# Antibody Fv designs against a RelE/ParE family toxin

The target was a bacterial type II toxin-antitoxin system RelE/ParE family toxin.

Target sequence: MRIIWSPLAVDRASEIADYIAQDKPSAAEKWIDTVFSKVEQLKSSPEIGRIVPEIKDSQFRELIYGNYRIIYRIETKQISILTIRHGKQILPINEIRLQA

Starting Fv, numbered sequentially along each chain: VH: QVQLVESGGGVVRPGRSLRLSCAASGFTSDPKAMNWVRQAPGKGLEWVAYISYSGSVKYYRDSVKGRFTISRDDSKNTLYLQMNSLRTEDTAVYYCARKESQKLETILIALTMAVWGLGTTVTVSS VL: DIVMTQSPLSLSVTPGEPASISCRSSQSLYHRHLGNQLDWYLQKPGHSPQLLIYLASNRASGVPDRFSGSGSGTEYTLKISRVEAEDVGVYYCMQTRLRPYTFGQGTKLEIK

Modelled complex:
Amino acid sequence: MRIIWSPLAVDRASEIADYIAQDKPSAAEKWIDTVFSKVEQLKSSPEIGRIVPEIKDSQFRELIYGNYRIIYRIETKQISILTIRHGKQILPINEIRLQA
Amino acid sequence: QVQLVESGGGVVRPGRSLRLSCAASGFTSDPKAMNWVRQAPGKGLEWVAYISYSGSVKYYRDSVKGRFTISRDDSKNTLYLQMNSLRTEDTAVYYCARKESQKLETILIALTMAVWGLGTTVTVSS
Amino acid sequence: DIVMTQSPLSLSVTPGEPASISCRSSQSLYHRHLGNQLDWYLQKPGHSPQLLIYLASNRASGVPDRFSGSGSGTEYTLKISRVEAEDVGVYYCMQTRLRPYTFGQGTKLEIK
Repeated sequence: MRIIWSPLAVDRASEIADYIAQDKPSAAEKWIDTVFSKVEQLKSSPEIGRIVPEIKDSQFRELIYGNYRIIYRIETKQISILTIRHGKQILPINEIRLQA
Repeated sequence: QVQLVESGGGVVRPGRSLRLSCAASGFTSDPKAMNWVRQAPGKGLEWVAYISYSGSVKYYRDSVKGRFTISRDDSKNTLYLQMNSLRTEDTAVYYCARKESQKLETILIALTMAVWGLGTTVTVSS
Repeated sequence: DIVMTQSPLSLSVTPGEPASISCRSSQSLYHRHLGNQLDWYLQKPGHSPQLLIYLASNRASGVPDRFSGSGSGTEYTLKISRVEAEDVGVYYCMQTRLRPYTFGQGTKLEIK
């Protein structure tokens, strides 16, 4: 399956990496590498992430990396990376559904 | 079809302050990361400052750190550069520039400075 | 800081002829997930800069296909297959691999 990053997911990944880099540039590099590695697993194992509990729809799943939630949707021919959020943030369900 | 217009430039003596504004029109509700870039007379381009799309992350070139402050007010679609303790070396045309992000397959691509403003001139002289 | 060095600093080209501008960085701009973090800009006389090429080789929207970018690591090239009068201006490379972002000195292209 193809992996497509939404513009919002691009913006959030970039900002998180920028934030980490202010303290430790090498940690930002590692964070980006790990995010890509986890997302790449979805090409062969789309259902490896758990169902997003706030949405309760089996299309919407998440990968967990430390305190970060990588929110994605399983579609017919692709996987859309919708956003990346900190685990303590309230998830904006309606906004996420509109991103794909 | 986003347009950027800078304002607030002028002629000032060393040690004084100016605040530059960059007004965006044609914006959607999607804020983007923004940069200030300057160009001294007859010289090349020089990056000055960066602010993330939420405003939570800021970077400055070393020569302006502590003197310049980048900020944003998304309710007014406006980017600011507060320039304190101005020096003759700060004389330049100042541009704001907007990042764009796209849907991407497998690679994260950002157009770091896709849209540029018209520029505003700052002259610092005795 | 990553130092960006352009050559030549000035070009005079007969219309219809090719042009080539090189850009060298003091360290690699390659990121294994993000690619070669090098953009090209054109500043036409009296205008603000405009994006031409991003990530070394991708044309920005509306940029004619006579413009092409290539290179990797520390060496990059912008080529114009057939120079037109509207291509006059100053060309800048810029790296986004590390903060602070840095530009080359610029290459002024004129029509002979």

All structures and outcomes here were computed predictions, not laboratory measurements.

## VH unchanged, VL H33L

VL H33 in CDR-L1 hydrogen-bonded to target D33 and lay against D33 and F36. With leucine there, the design ranked far lower than the start, which remained the template. No reliable pose emerged, but leucine's inability to hydrogen-bond to the aspartate was a plausible cause.

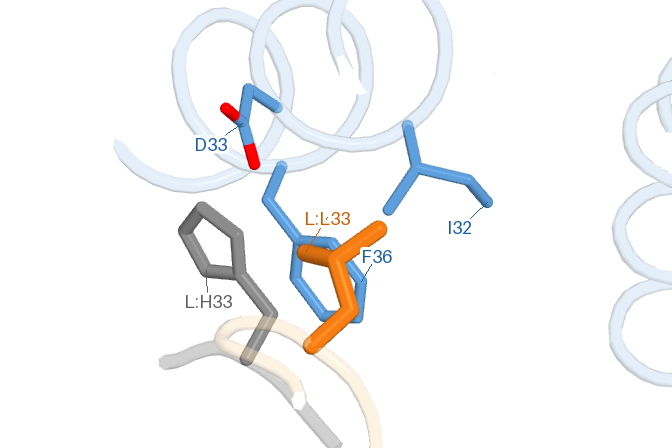
VL H33L overlaid on the template's pose, with the old side chain gray, the new one orange and target I32, D33 and F36 blue. The close-ups each come from a single predicted structure, whose polar contacts are dashed; the description keeps to bonds found in a majority of the models.

## VH E105V and VL R99I

VH E105 in CDR-H3 formed a salt bridge with target R2 and touched I4, while VL R99 in CDR-L3 paired with target D18. Computed binding went down sharply when both became hydrophobic. The complex could not be modelled with confidence. Lost charge pairing probably mattered, though neither replacement was tested alone.

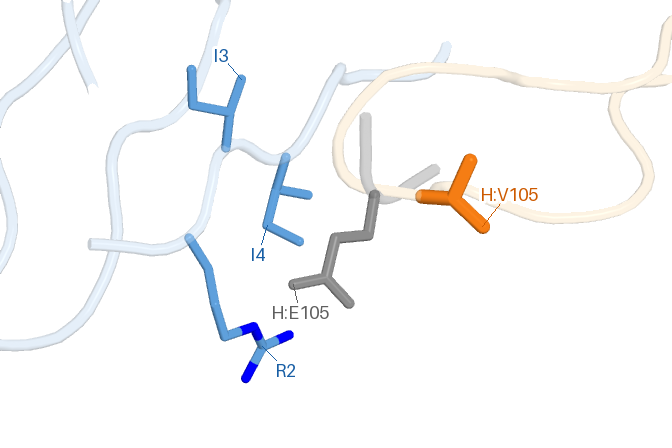
VH E105V overlaid on the template's pose, near target R2, I3 and I4.

## VH Y50L

In CDR-H2, VH Y50 rested on target D18 and hydrogen-bonded to it. Leucine left the ranking about level and was not kept. It made no lasting contact, but VH Y59 now touched target D18, perhaps compensating.

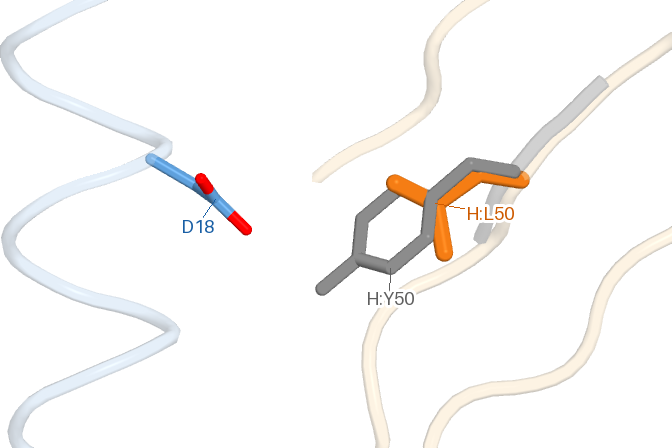
VH Y50L beside target D18.

## VH Y59M and VL L98F

VH Y59 in CDR-H2 hydrogen-bonded to the backbone of target D18 and touched Q22; VL L98 in CDR-L3 had no stable contact. The design ranked higher and became the template. VH M59 lay against target D18, while VL F98 also lacked a steady partner. These contacts did not explain the gain.

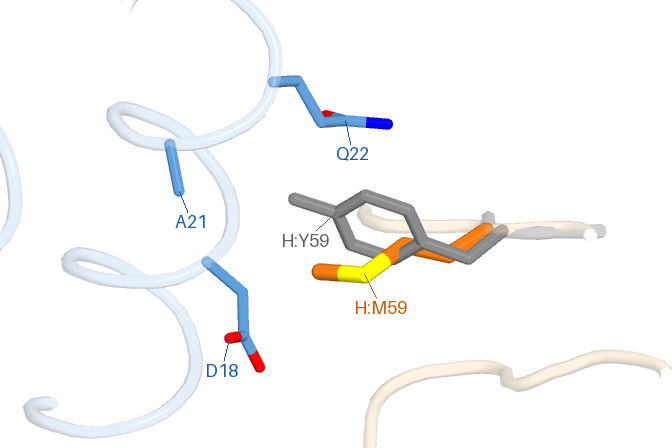
VH Y59M with target D18, A21 and Q22.

## VH V57Y/K58S

In CDR-H2, VH V57 sat against target D18 and Y19, and the VH K58 backbone hydrogen-bonded to target Q22. Replacing both brought a large predicted loss. Tyrosine touched target D18 and Q22 but not Y19, and serine made no stable contact. Hydrogen bonds from VH Y50 and S52 also disappeared, suggesting that the loop had been displaced.

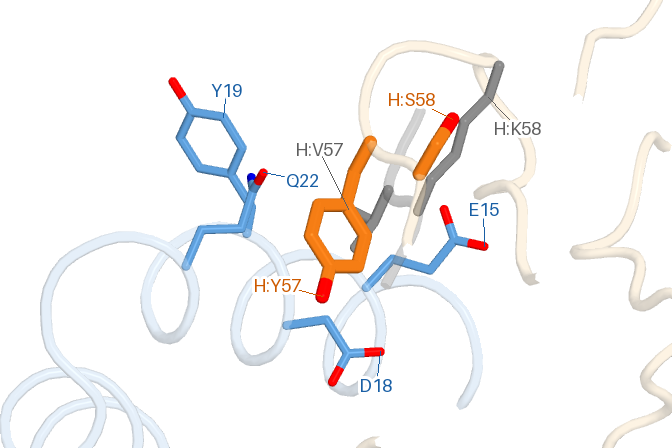
VH V57Y/K58S with target E15, D18, Y19 and Q22.

## VH S101H

VH S101 in CDR-H3 had no persistent contact in this template. The histidine design was predicted to bind better and was carried forward. Its ring lay on target P7 and hydrogen-bonded to the P7 backbone and to D11, while VH I109 and L111 gained contact with target V10. The longer polar side chain apparently seated the loop well enough to outweigh a lost salt bridge between VH K32 and target D11.

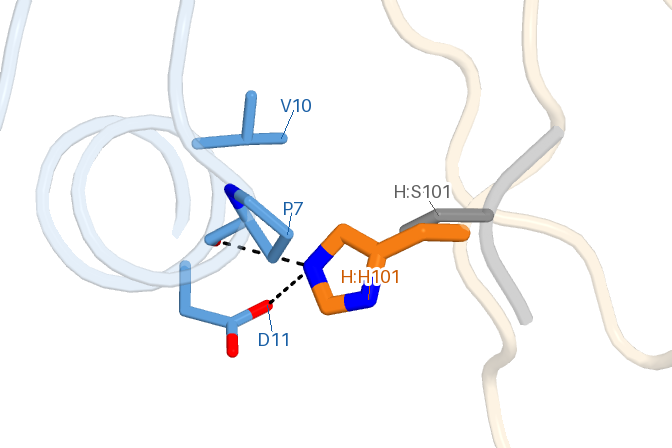
VH S101H among target P7, V10 and D11.

## VH M59H and VL L34Y

VH M59 now touched target D18 and Q22, and VL L34 in CDR-L1 touched target F36. This pair of replacements ranked worse. Histidine retained only target Q22, while tyrosine reached target I32 as well as F36. Either the lost D18 contact or the bulkier ring could have been responsible.

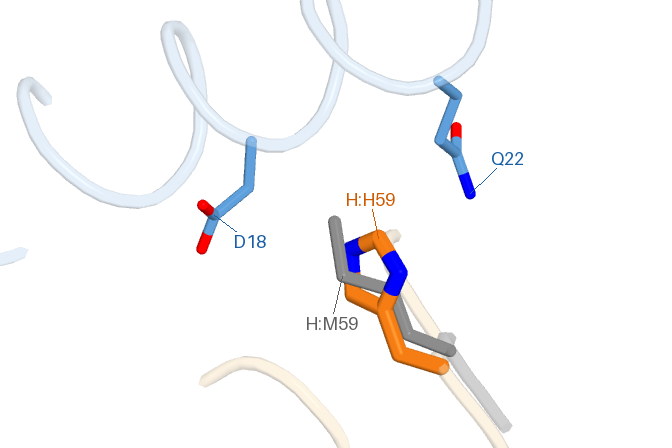
VH M59H near target D18 and Q22.

## VH S54N and VL H33R

VH S54 in CDR-H2 hydrogen-bonded to target E15 through both backbone and side chain; VL H33 lay against target D33 and F36. Computed binding fell steeply. Asparagine only grazed target E15, whereas arginine formed salt bridges with target D33 and E40, hydrogen-bonded to S37 and still touched F36. The weakened hold on E15 may have outweighed these additions, though arginine could also have hurt.

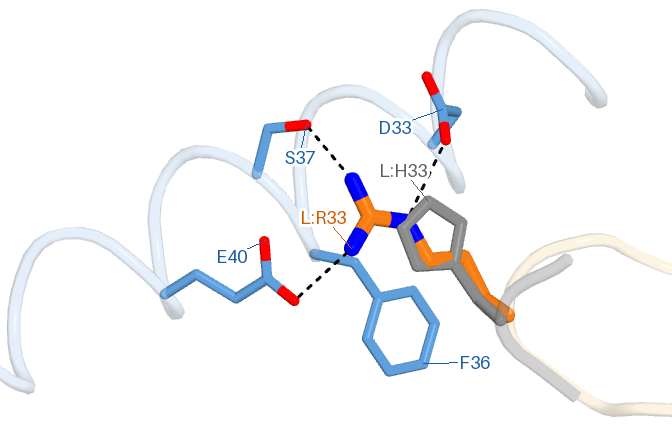
VL H33R with target D33, F36, S37 and E40.

## VH M59Y

VH M59, in contact with target D18 and Q22, was returned to tyrosine. The ranking hardly moved, so methionine stayed. Tyrosine touched both residues and hydrogen-bonded to their backbones, but VH Y50 and Y53 lost some packing. The tie cast doubt on methionine as the source of the earlier gain made alongside VL L98F.

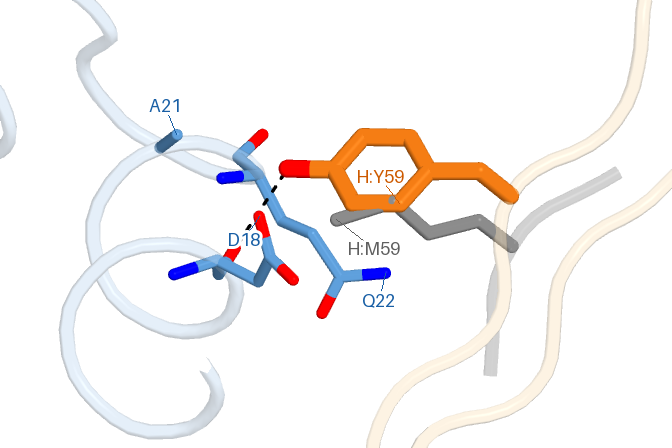
VH M59Y beside target D18, A21 and Q22.

## VH S52K

VH S52 in CDR-H2 sat against target E15 and hydrogen-bonded to it. Lysine ranked far worse and gave no dependable pose. Although its charge complemented glutamate, it was probably too long for the space that serine occupied.

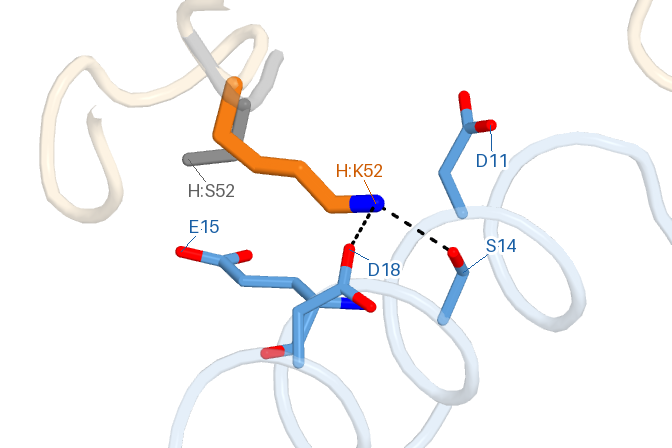
VH S52K overlaid on the template's pose, with target D11, S14, E15 and D18.

## VH K32R

VH K32 in CDR-H1 only brushed target D11. Predicted binding was essentially unchanged with arginine, and the template kept lysine. Arginine formed a salt bridge with D11, which may have added little because VH H101 already engaged that carboxylate.

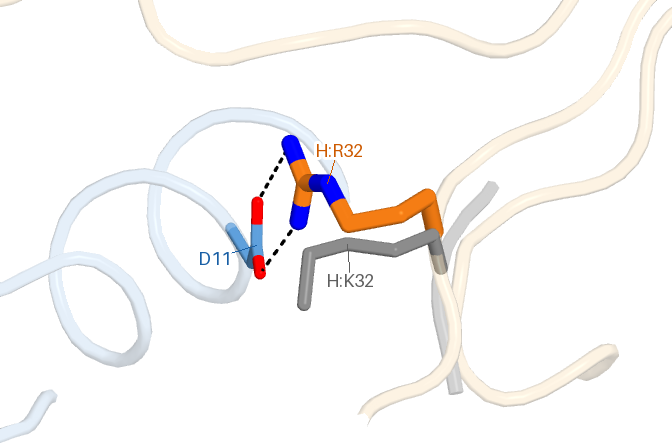
VH K32R next to target D11.

## VH S54G

VH S54, whose backbone and hydroxyl both bonded to target E15, was changed alone to glycine. The result was a large predicted loss. Glycine scarcely reached E15, VH Y53 lost its packing against target R12 and E15, and VH K58 lost its bond to target Q22. Serine thus appeared to hold both the glutamate and the surrounding loop in place, consistent with the earlier asparagine design.

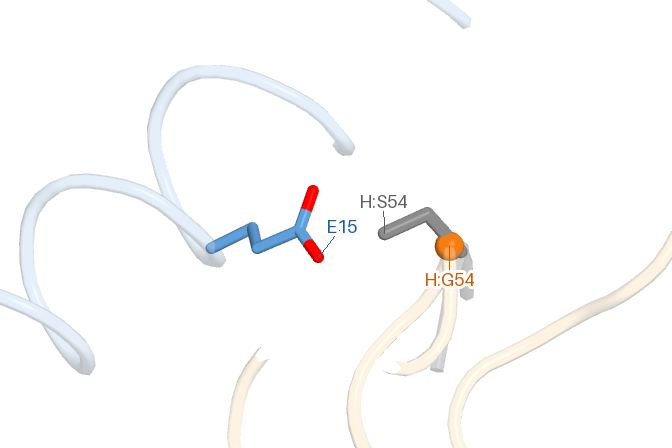
VH S54G beside target E15.

## VH I109L

VH I109 in CDR-H3 touched target V10. Leucine ranked about the same and was not adopted. It made the same contact, suggesting that side-chain branching mattered little here.

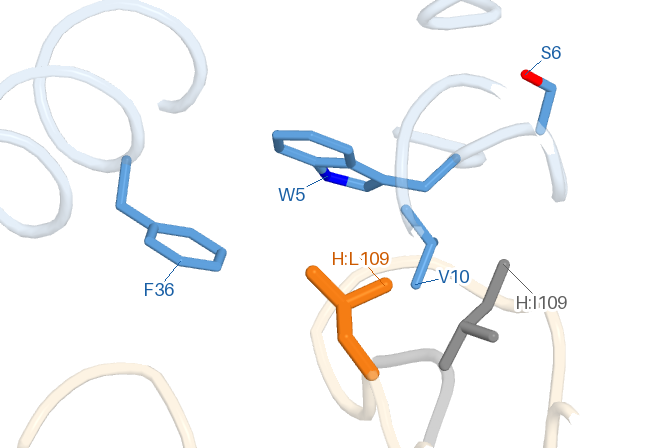
VH I109L with target W5, S6, V10 and F36.

## VH I107G/I109Y

In CDR-H3, VH I107 made only glancing contact with target I3 and W5, and VH I109 touched target V10. Computed binding went up, and both replacements entered the template. Glycine formed a backbone-to-backbone hydrogen bond with W5 in the target's strand, and tyrosine spread across target S6, P7 and V10. Closer strand pairing and broader packing were both plausible contributors, but their effects were not separated.

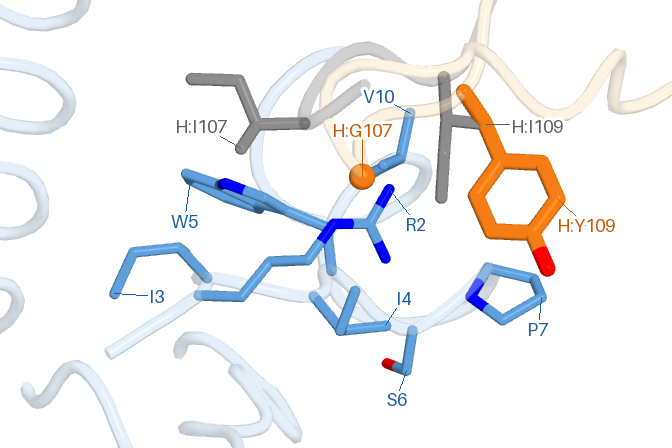
VH I107G/I109Y along target R2 through P7 and V10.

## VH L108M

VH L108 in CDR-H3 lay against target W5 and F36. Methionine brought neither a clear predicted gain nor a loss, so leucine stayed. It kept both contacts and added target V10; either flexible hydrophobic side chain seemed adequate for this patch.

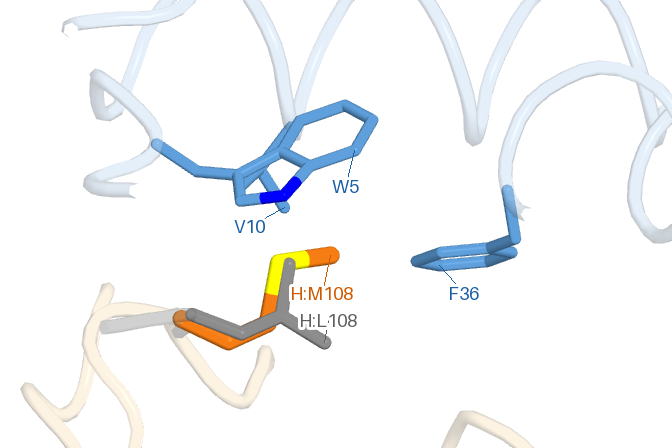
VH L108M among target W5, V10 and F36.

## VH K58R/Y109F

VH K58 bonded through its backbone to target Q22, and VH Y109 covered target S6, P7 and V10. The design ranked level with the template, which was retained. Arginine preserved the backbone bond, and phenylalanine kept the ring's contacts while adding target W5. The tyrosine hydroxyl therefore looked dispensable.

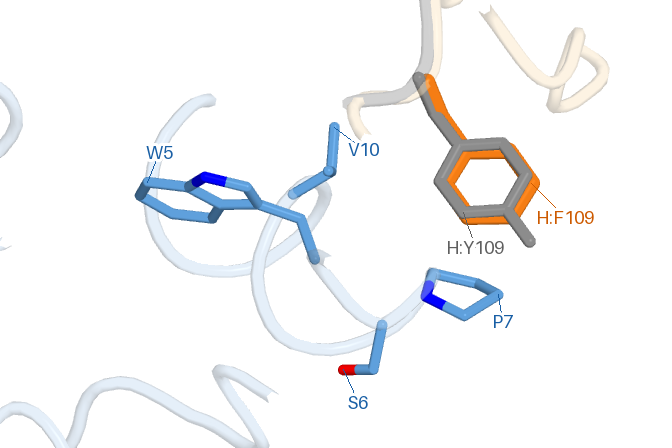
VH Y109F with target W5, S6, P7 and V10.

## VH Y53T/V57W

In CDR-H2, VH Y53 stretched over target L8, D11, R12 and E15, while VH V57 touched target D18 and Y19. The design was predicted to bind worse. Threonine offered only a hydrogen bond to target D11. Tryptophan covered target E15, D18, Y19 and Q22, but VH Y50, K58 and M59 each lost an interaction. Loss of the tyrosine's broad surface, crowding by tryptophan, or both could have explained the drop.

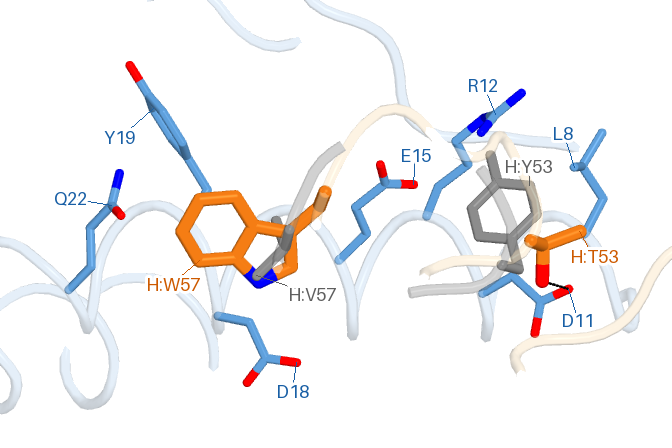
VH Y53T/V57W with target L8, D11, R12, E15, D18, Y19 and Q22.

## VH S52N/G107F

VH S52 hydrogen-bonded to target E15, and VH G107 paired with the backbone of target W5. With both replaced, the design ranked lower. Phenylalanine kept the backbone bond and added contact with target R2 and I4. Asparagine touched target E15 without a hydrogen bond, and VH S56 lost its own bond to E15. Disruption there seemed the likelier cause, although neither replacement was isolated.

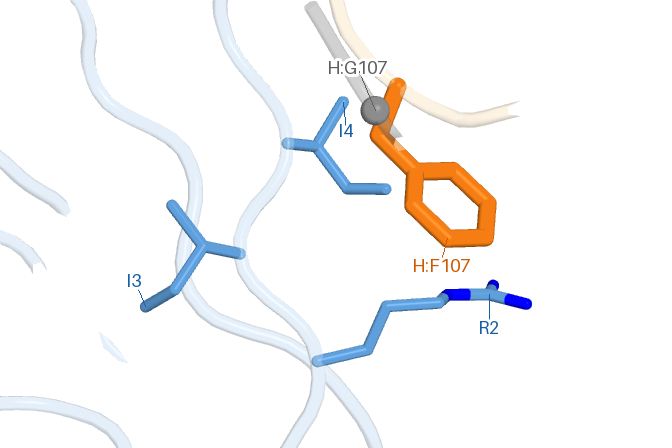
VH G107F near target R2, I3 and I4.

## The final design and what the target favored

The best design carried VH Y59M/S101H/I107G/I109Y and VL L98F. It ranked far higher than the start, and its interface was predicted with confidence.

Final sequence: VH: QVQLVESGGGVVRPGRSLRLSCAASGFTSDPKAMNWVRQAPGKGLEWVAYISYSGSVKMYRDSVKGRFTISRDDSKNTLYLQMNSLRTEDTAVYYCARKEHQKLETGLYALTMAVWGLGTTVTVSS VL: DIVMTQSPLSLSVTPGEPASISCRSSQSLYHRHLGNQLDWYLQKPGHSPQLLIYLASNRASGVPDRFSGSGSGTEYTLKISRVEAEDVGVYYCMQTRFRPYTFGQGTKLEIK

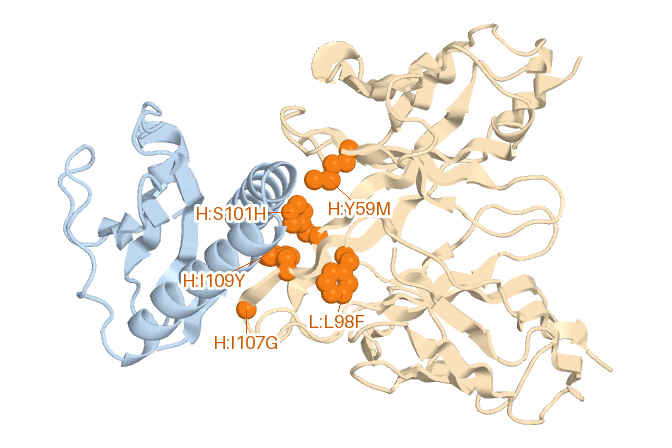
The final complex, with the target pale blue, the binder pale orange and side chains that differ from the start as orange spheres.

The predictions favored small hydrogen-bond donors around target E15, supplied by VH S52, S54 and S56. Along that helix, they also favored keeping aromatic VH Y53 and compact VH V57, though these were changed only in pairs. At the target's first strand and the start of the helix, the preferred combination was histidine at VH 101 for P7 and D11, backbone pairing from VH 107 to W5, and an aromatic ring at VH 109. Leucine or methionine at VH 108 suited target W5 and F36, and histidine was the best residue tried at VL 33, facing target D33 and F36. VH 32, 50 and 59 tolerated the single replacements tried.

The predictions argued against lengthening VH S52, giving up VH S54, putting leucine at VL 33, or removing together the charges of VH E105 and VL R99, which faced target R2 and D18. Both designs with a large ring at VH 57 also ranked lower. Extra contacts elsewhere did not rescue designs that lost the serine side-chain bonds to target E15.